# Mutating a minibinder against a bacterial DUF3052 protein

The target is a bacterial DUF3052 domain-containing protein.

Target sequence: MAGYSGKSLVDKLGIKPRTRIAILNAPRGYRKTLGKLPPGVTVTATASGSFPFIHFFTPSRDILEAQLSALLRALAPAGTLWISWPKKSSGVETDITEDVVRAVALPTGLVDVKVAAIDGVWSGLKLVRRLKNRT

Starting binder: SSEEEAQEEQIIQNARQNFQMIAASSGEPEEAEAAAKALLRRYAERLRKSGRYSRRFLQRIRSLFYMFLAMVRKRA

Here is the predicted structure of the unmutated complex.
């Protein structure tokens, strides 16, 4: 069956050329799932620095809550933060749902933009800083 | 009571699992140390606010942290 997918995962996530990105705690094989990156993209696995794009994976609410301040410090003012958790249908143990991600993230000054399936196991919520919209 | 003991053991098991996840991460040792310190701080704050847990129980959480911190430092 020919696929009618209109968007690659890279496009869905909004990864742009010549961008320094952080991919944190990603599942094994995620770089293969992500596929070919746009030209000039550099990928790091640490939150050290300032990034226009961060993707953070976790099945644990405790870890999400504990790490969120470091993620915000690493997020460029206009940057995008994707938080991913295992889908309920995946069978992977998690105490995170979409509503949990919102409950943890929104009080910190982030706003949710959209939800997307990352793959068969992981969902993601796209977040940006709301400060730009409040001046 | 046995209900309170069961809750404490569940908290310990969850904390151990979370510290293990941090220690097993592929990040730099300094990142893992910072993450573990942040997790400990959050546990201490949450448990202290509840007012239900003894100083002895909070020390069990701290002991887990030091055990995993030692693991991170040695394997990095």
């Amino acid at each position: 069956m020919a696929g009618y997918s209109g968007k690659s995962l890279v496009d869905k996530l909004g990864i742009k050329p010549r961008t320094r990105i952080a991919i944190l705690n990603a599942p094994r094989g995620y770089r293969k799932t992500l596929g070919k990156l746009p030209p000039g993209v550099t990928v790091t696995a640490t939150a050290s620095g300032s990034f226009p794009f961060i993707h953070f994976f976790t099945p644990s609410r405790d870890i999400l809550e504990a790490q969120l301040s470091a993620l915000l410090r690493a997020l460029a003012p206009a940057g995008t933060l994707w938080i991913s958790w295992p889908k309920k249908s995946s069978g992977v143990e998690t105490d995170i749902t979409e509503d949990v991600v919102r409950a943890v993230a929104l009080p910190t000054g982030l706003v949710d933009v959209k939800v997307a399936a990352i793959d068969g196991v992981w969902s993601g919520l796209k977040l940006v800083r709301r400060l730009k919209n409040r001046t | 009571s046995s209900e309170e003991e069961a809750q404490e053991e569940q908290i310990i098991q969850n904390a151990r699992q979370n510290f293990q996840m941090i220690a097993a991460s592929s990040g730099e040792p300094e990142e893992a140390e910072a993450a573990a310190k942040a997790l400990l701080r959050r546990y201490a704050e949450r448990l202290r606010k509840s007012g239900r847990y003894s100083r002895r129980f909070l020390q069990r959480i701290r002991s887990l942290f030091y055990m995993f911190l030692a693991m991170v430092r040695k394997r990095a």

Every structure and every effect on binding described here is computed, not measured.

## Round 1: Y43->F

Binder Y43, in helix 2, rests against target D62 and hydrogen-bonds to it. Does Y43->F leave binding unchanged?

Prediction: No, binding drops sharply. The variant has no reliable pose. Phenylalanine lacks only the hydroxyl, so that hydrogen bond probably anchors the binder.

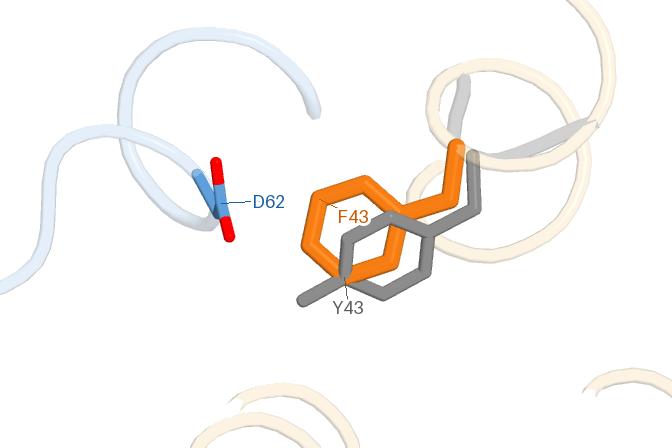
Y43->F near target D62, overlaid on the earlier pose, with the old side chain gray, the new one orange and target residues blue. Only one of the repeated predictions is pictured each time, with dashes for its possible hydrogen bonds; the description keeps to bonds found in a majority of the models.

## Round 2: N18->A/E28->D/P29->V

Binder N18, in helix 1, hydrogen-bonds to target S60 and D62 and touches I63. Loop residue E28 meets target T46, while neighboring P29 has no steady partner. Is binding tighter, looser or the same with N18->A/E28->D/P29->V?

Prediction: Much looser. No convincing complex forms. Losing N18's hydrogen bonds may contribute, but the mutations cannot be separated.

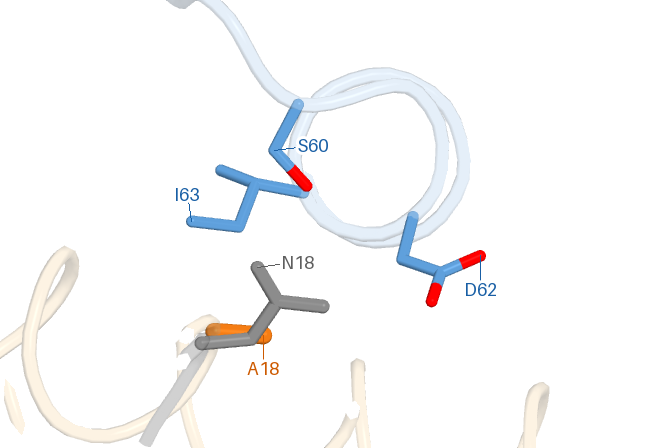
N18->A overlaid on the earlier pose, near target S60, D62 and I63.

## Round 3: L39->M/Y43->K

In binder helix 2, L39 lies against target D62 and A66, and Y43 bonds to D62. Is L39->M/Y43->K a help, a hindrance or neither?

Prediction: A hindrance. The binder's placement becomes uncertain. Lysine could attract D62, but here charge seems a poor substitute for tyrosine's ring and hydroxyl.

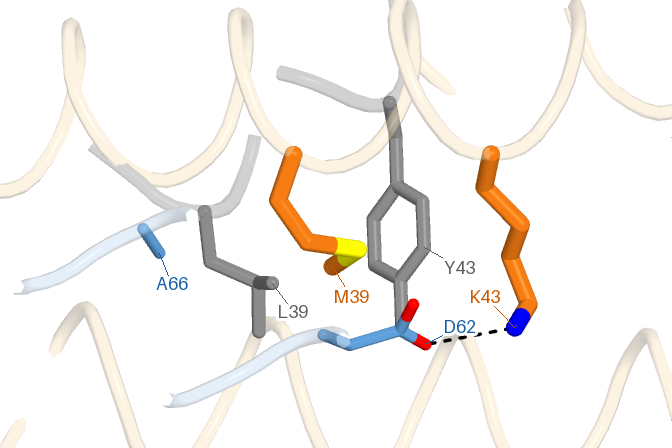
L39->M/Y43->K near target D62 and A66.

## Round 4: A38->W

Binder A38, in helix 2, sits against target A66. Does A38->W make a weaker or stronger partner?

Prediction: Weaker, it appears. No dependable pose emerges, perhaps because tryptophan is too bulky here.

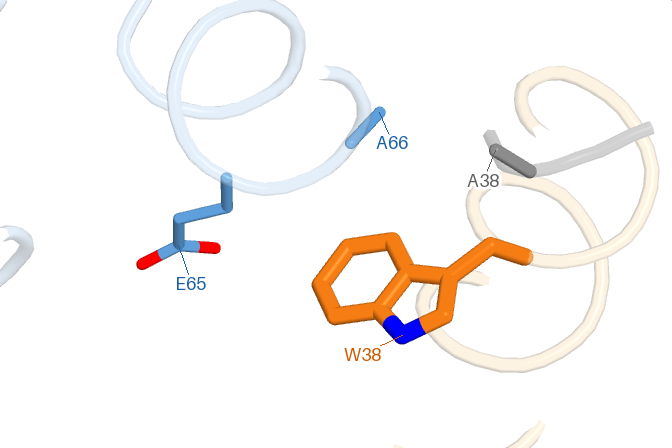
A38->W near target E65 and A66.

## Round 5: N18->A/A35->T/R42->H

Binder N18 bonds to target S60 and D62. In helix 2, A35 grazes target Q67, while R42 touches target A66 and forms a salt bridge with E65. Should N18->A/A35->T/R42->H go into affinity maturation?

Prediction: Optional; binding seems about the same, and the starting design stays. A18 retains only contact with target I63, T35 hydrogen-bonds to target N25, and H42 keeps the packing without the salt bridge. Gains and losses may cancel.

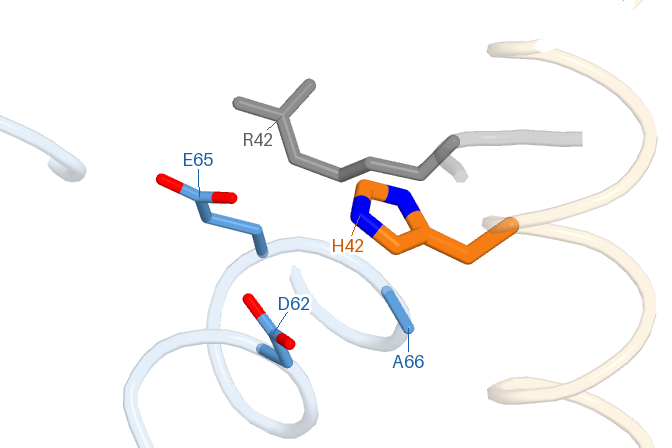
R42->H near target D62, E65 and A66.

## Round 6: R42->E/Y43->W

Binder R42 pairs with target E65, and Y43 with target D62. Does R42->E/Y43->W undermine the best design so far?

Prediction: Yes, severely. The variant lacks a credible pose. Glutamate probably repels these acidic residues, and tryptophan cannot supply tyrosine's hydroxyl.

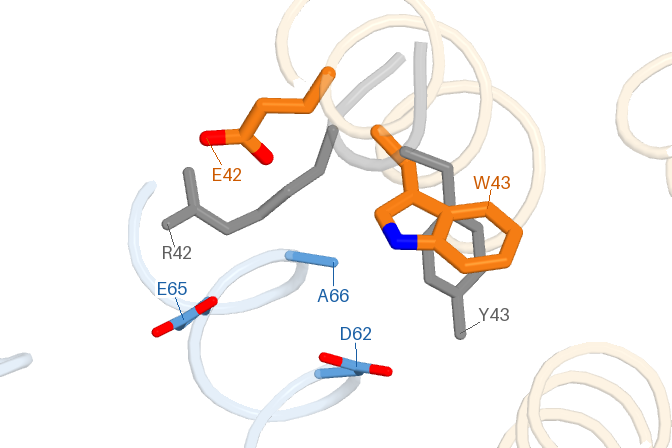
R42->E/Y43->W overlaid on the earlier pose, near target D62, E65 and A66.

## Round 7: E28->R/A38->I/R46->W

Binder E28 and A38 touch target T46 and A66, respectively. R46, in helix 2, forms a salt bridge with target D62. Does E28->R/A38->I/R46->W leave binding unchanged?

Prediction: No, binding falls steeply. The pose is unresolved. The lost charge pair and crowding at position 38 are both plausible causes.

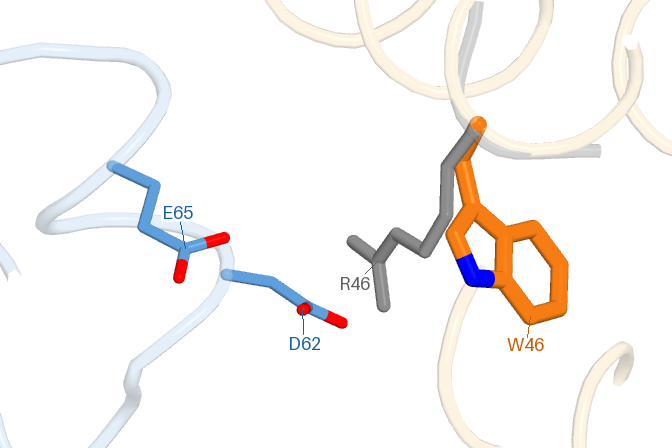
R46->W overlaid on the earlier pose, near target D62 and E65.

## Round 8: Q17->R/R46->K

Binder Q17, in helix 1, has no lasting target contact, while R46 pairs with target D62. What is the verdict on Q17->R/R46->K: tighter, looser or the same?

Prediction: Tighter, and both mutations carry forward. K46 bridges to target D62 and E65, and R17 just reaches target E93. Both put positive charge near acids, so either could be responsible.

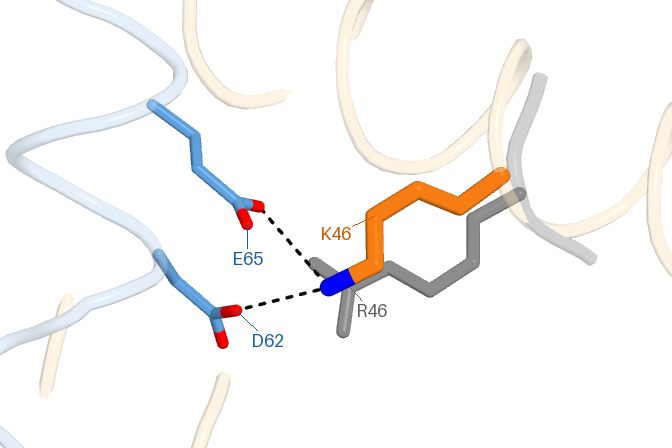
R46->K near target D62 and E65.

## Round 9: N18->A/R42->H/S63->R

Binder N18 bonds to target S60 and D62, and R42 pairs with target E65. Binder S63, in helix 3, has no steady contact. Does N18->A/R42->H/S63->R help, hinder or do neither?

Prediction: It hinders greatly. The binder finds no clear placement, possibly because alanine cannot make N18's hydrogen bonds.

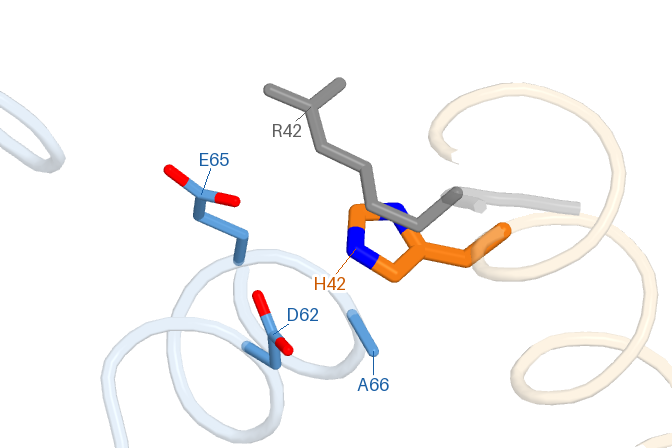
R42->H near target D62, E65 and A66.

## Round 10: R42->H

Binder R42 lies against target E65 and A66, forming a salt bridge with the former. Does R42->H alone make a weaker or stronger partner?

Prediction: Much stronger, it appears, and the mutation is kept. H42 gives up the salt bridge but adds packing and a hydrogen bond with target D62. A compact ring seems to fit better. This suggests that the accompanying mutations masked its benefit in rounds 5 and 9.

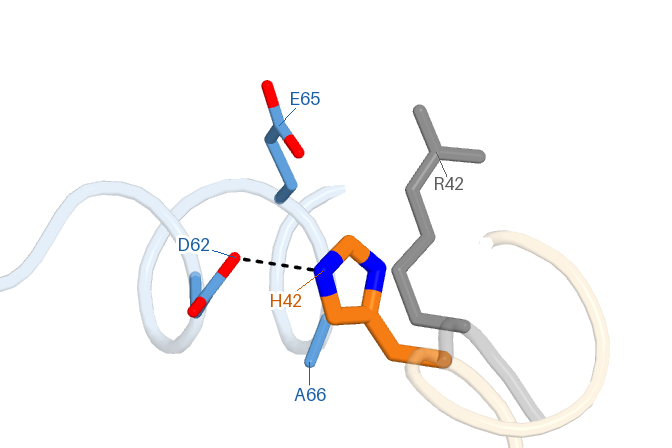
R42->H near target D62, E65 and A66.

## Round 11: N18->D/S25->Q/K46->N

Binder N18 bonds to target S60 and D62, S25 in helix 1 brushes target N25, and K46 bridges target D62 and E65. Does N18->D/S25->Q/K46->N belong in affinity maturation?

Prediction: No; it seems to weaken binding badly. D18 keeps the S60 bond but brings negative charge beside D62, and N46 loses the salt bridges. These costs probably outweigh gains such as Q25 settling against target N25.

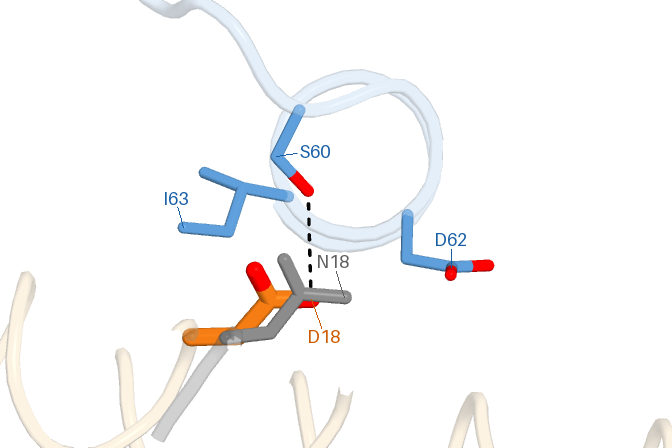
N18->D near target S60, D62 and I63.

## Round 12: E31->L/A35->N/Y43->N

Along binder helix 2, E31 touches target T46, A35 grazes target Q67, and Y43 bonds to target D62. Does E31->L/A35->N/Y43->N undermine the best design so far?

Prediction: Yes, heavily. No trustworthy pose results. Given round 1, losing Y43 may be explanation enough.

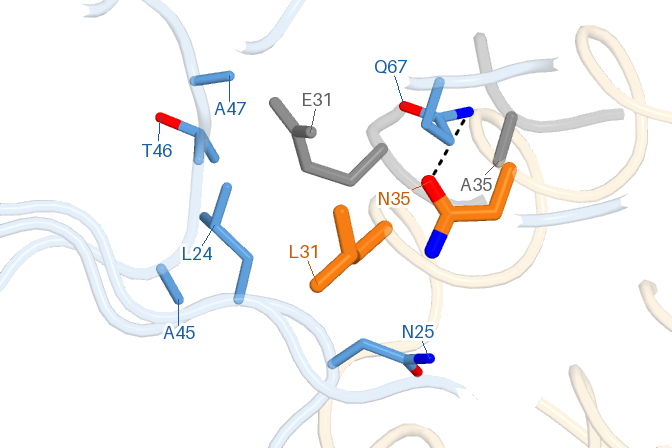
E31->L/A35->N near target L24, N25, A45, T46, A47 and Q67.

## Round 13: H42->F

Binder H42 nestles against target D62, E65 and A66 and hydrogen-bonds to D62. Does H42->F leave binding unchanged?

Prediction: Yes, roughly, and H42 stays. F42 touches the same residues without the hydrogen bond, suggesting that the ring's fit matters more.

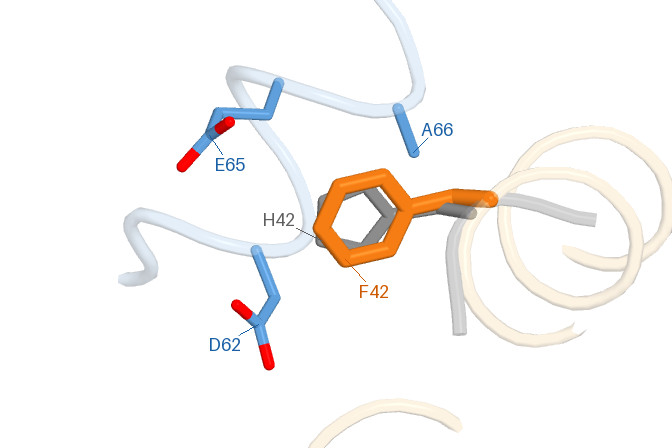
H42->F near target D62, E65 and A66.

## Round 14: N18->A/E31->L

Binder N18 bonds to target S60 and D62, and E31 meets target T46. Is binding tighter, looser or the same with N18->A/E31->L?

Prediction: Far looser. The complex is poorly defined. Suspicion again falls on losing N18, although neither mutation is tested alone.

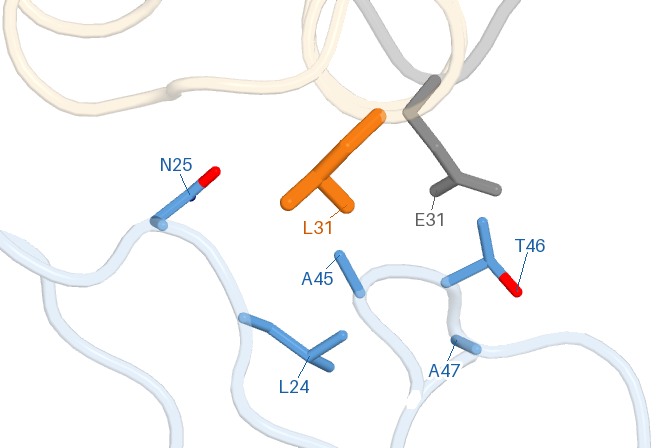
E31->L near target L24, N25, A45, T46 and A47.

## Round 15: A35->V

Binder A35 only skims target Q67. Is A35->V a help, a hindrance or neither?

Prediction: A hindrance. V35 presses against Q67, and binder L39 gains contact with target I63. These added contacts do not explain the decline.

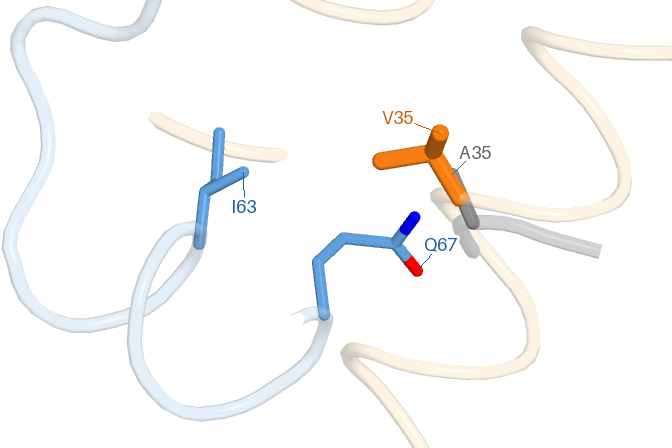
A35->V near target I63 and Q67.

## Round 16: N14->R/S25->T/S26->V

Binder N14, in helix 1, and S26, in the loop, lack steady target contacts, while S25 brushes target N25. Does N14->R/S25->T/S26->V make a weaker or stronger partner?

Prediction: Stronger, it appears, and all three carry forward. R14 forms a salt bridge with target D62, T25 lies against target P59 and W122, and V26 meets target N25. The pose shifts: binder R17 now pairs with target E93, while H42 loses its packing against D62. Charge pairing and new packing may both contribute.

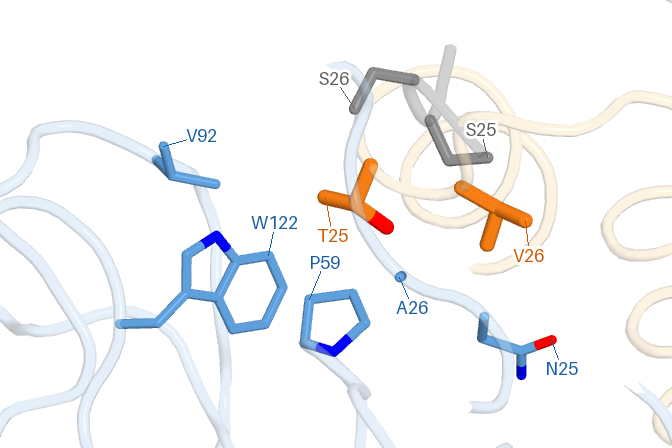
S25->T/S26->V near target N25, A26, P59, V92 and W122, with the old binder overlaid on the new pose.

## Round 17: E31->P

Binder E31 now hydrogen-bonds to the backbone of target N25 and touches target A45. Should E31->P go into affinity maturation?

Prediction: No; binding seems to suffer greatly. P31 holds no steady target contact. Proline removes the hydrogen bond and may also distort the start of helix 2.

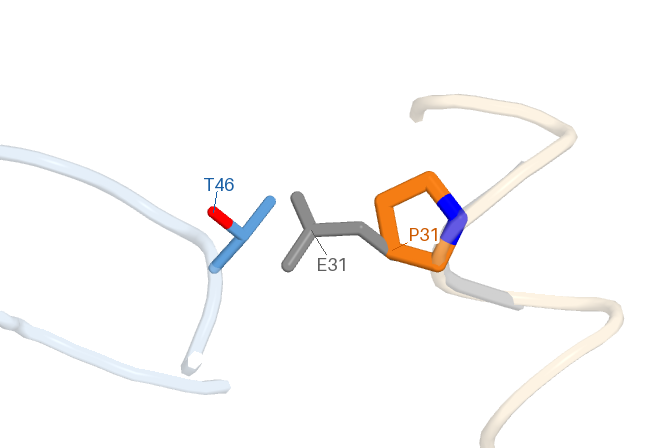
E31->P near target T46, with the old binder overlaid on the new pose.

## The final design

The best design overall comes from round 16 and carries N14->R/Q17->R/S25->T/S26->V/R42->H/R46->K. It is predicted to bind far better than the start, with a confidently modelled interface.

Final sequence: SSEEEAQEEQIIQRARRNFQMIAATVGEPEEAEAAAKALLRHYAEKLRKSGRYSRRFLQRIRSLFYMFLAMVRKRA

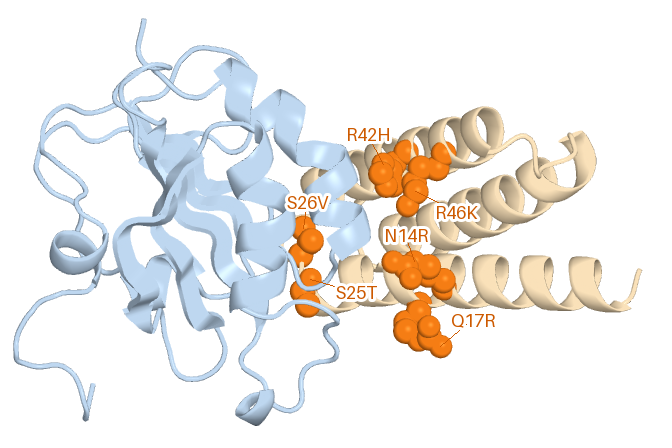
The final complex, with the target pale blue, the binder pale orange and the mutated side chains as orange spheres.

## What does this target want from a binder?

The predictions favor hydrogen-bond donors around target D62: tyrosine at binder position 43 and, on less direct evidence, asparagine at 18. They also favor positive side chains at 14, 17 and 46, near target D62, E93 and E65, though none is tested alone.

Position 42 does best with a ring, histidine or phenylalanine, against target E65 and A66. Binder M21, I22, T25 and L39 supply packing around target P59, I63 and W122, and V26 covers target N25, so modest, largely nonpolar side chains seem suitable there.

The predictions argue against removing the Y43 hydroxyl, placing acids at 18 or 42, and putting proline at 31, where glutamate reaches the target backbone. Extra bulk also calls for caution: alanine fares better than valine at 35 and better than tryptophan at 38.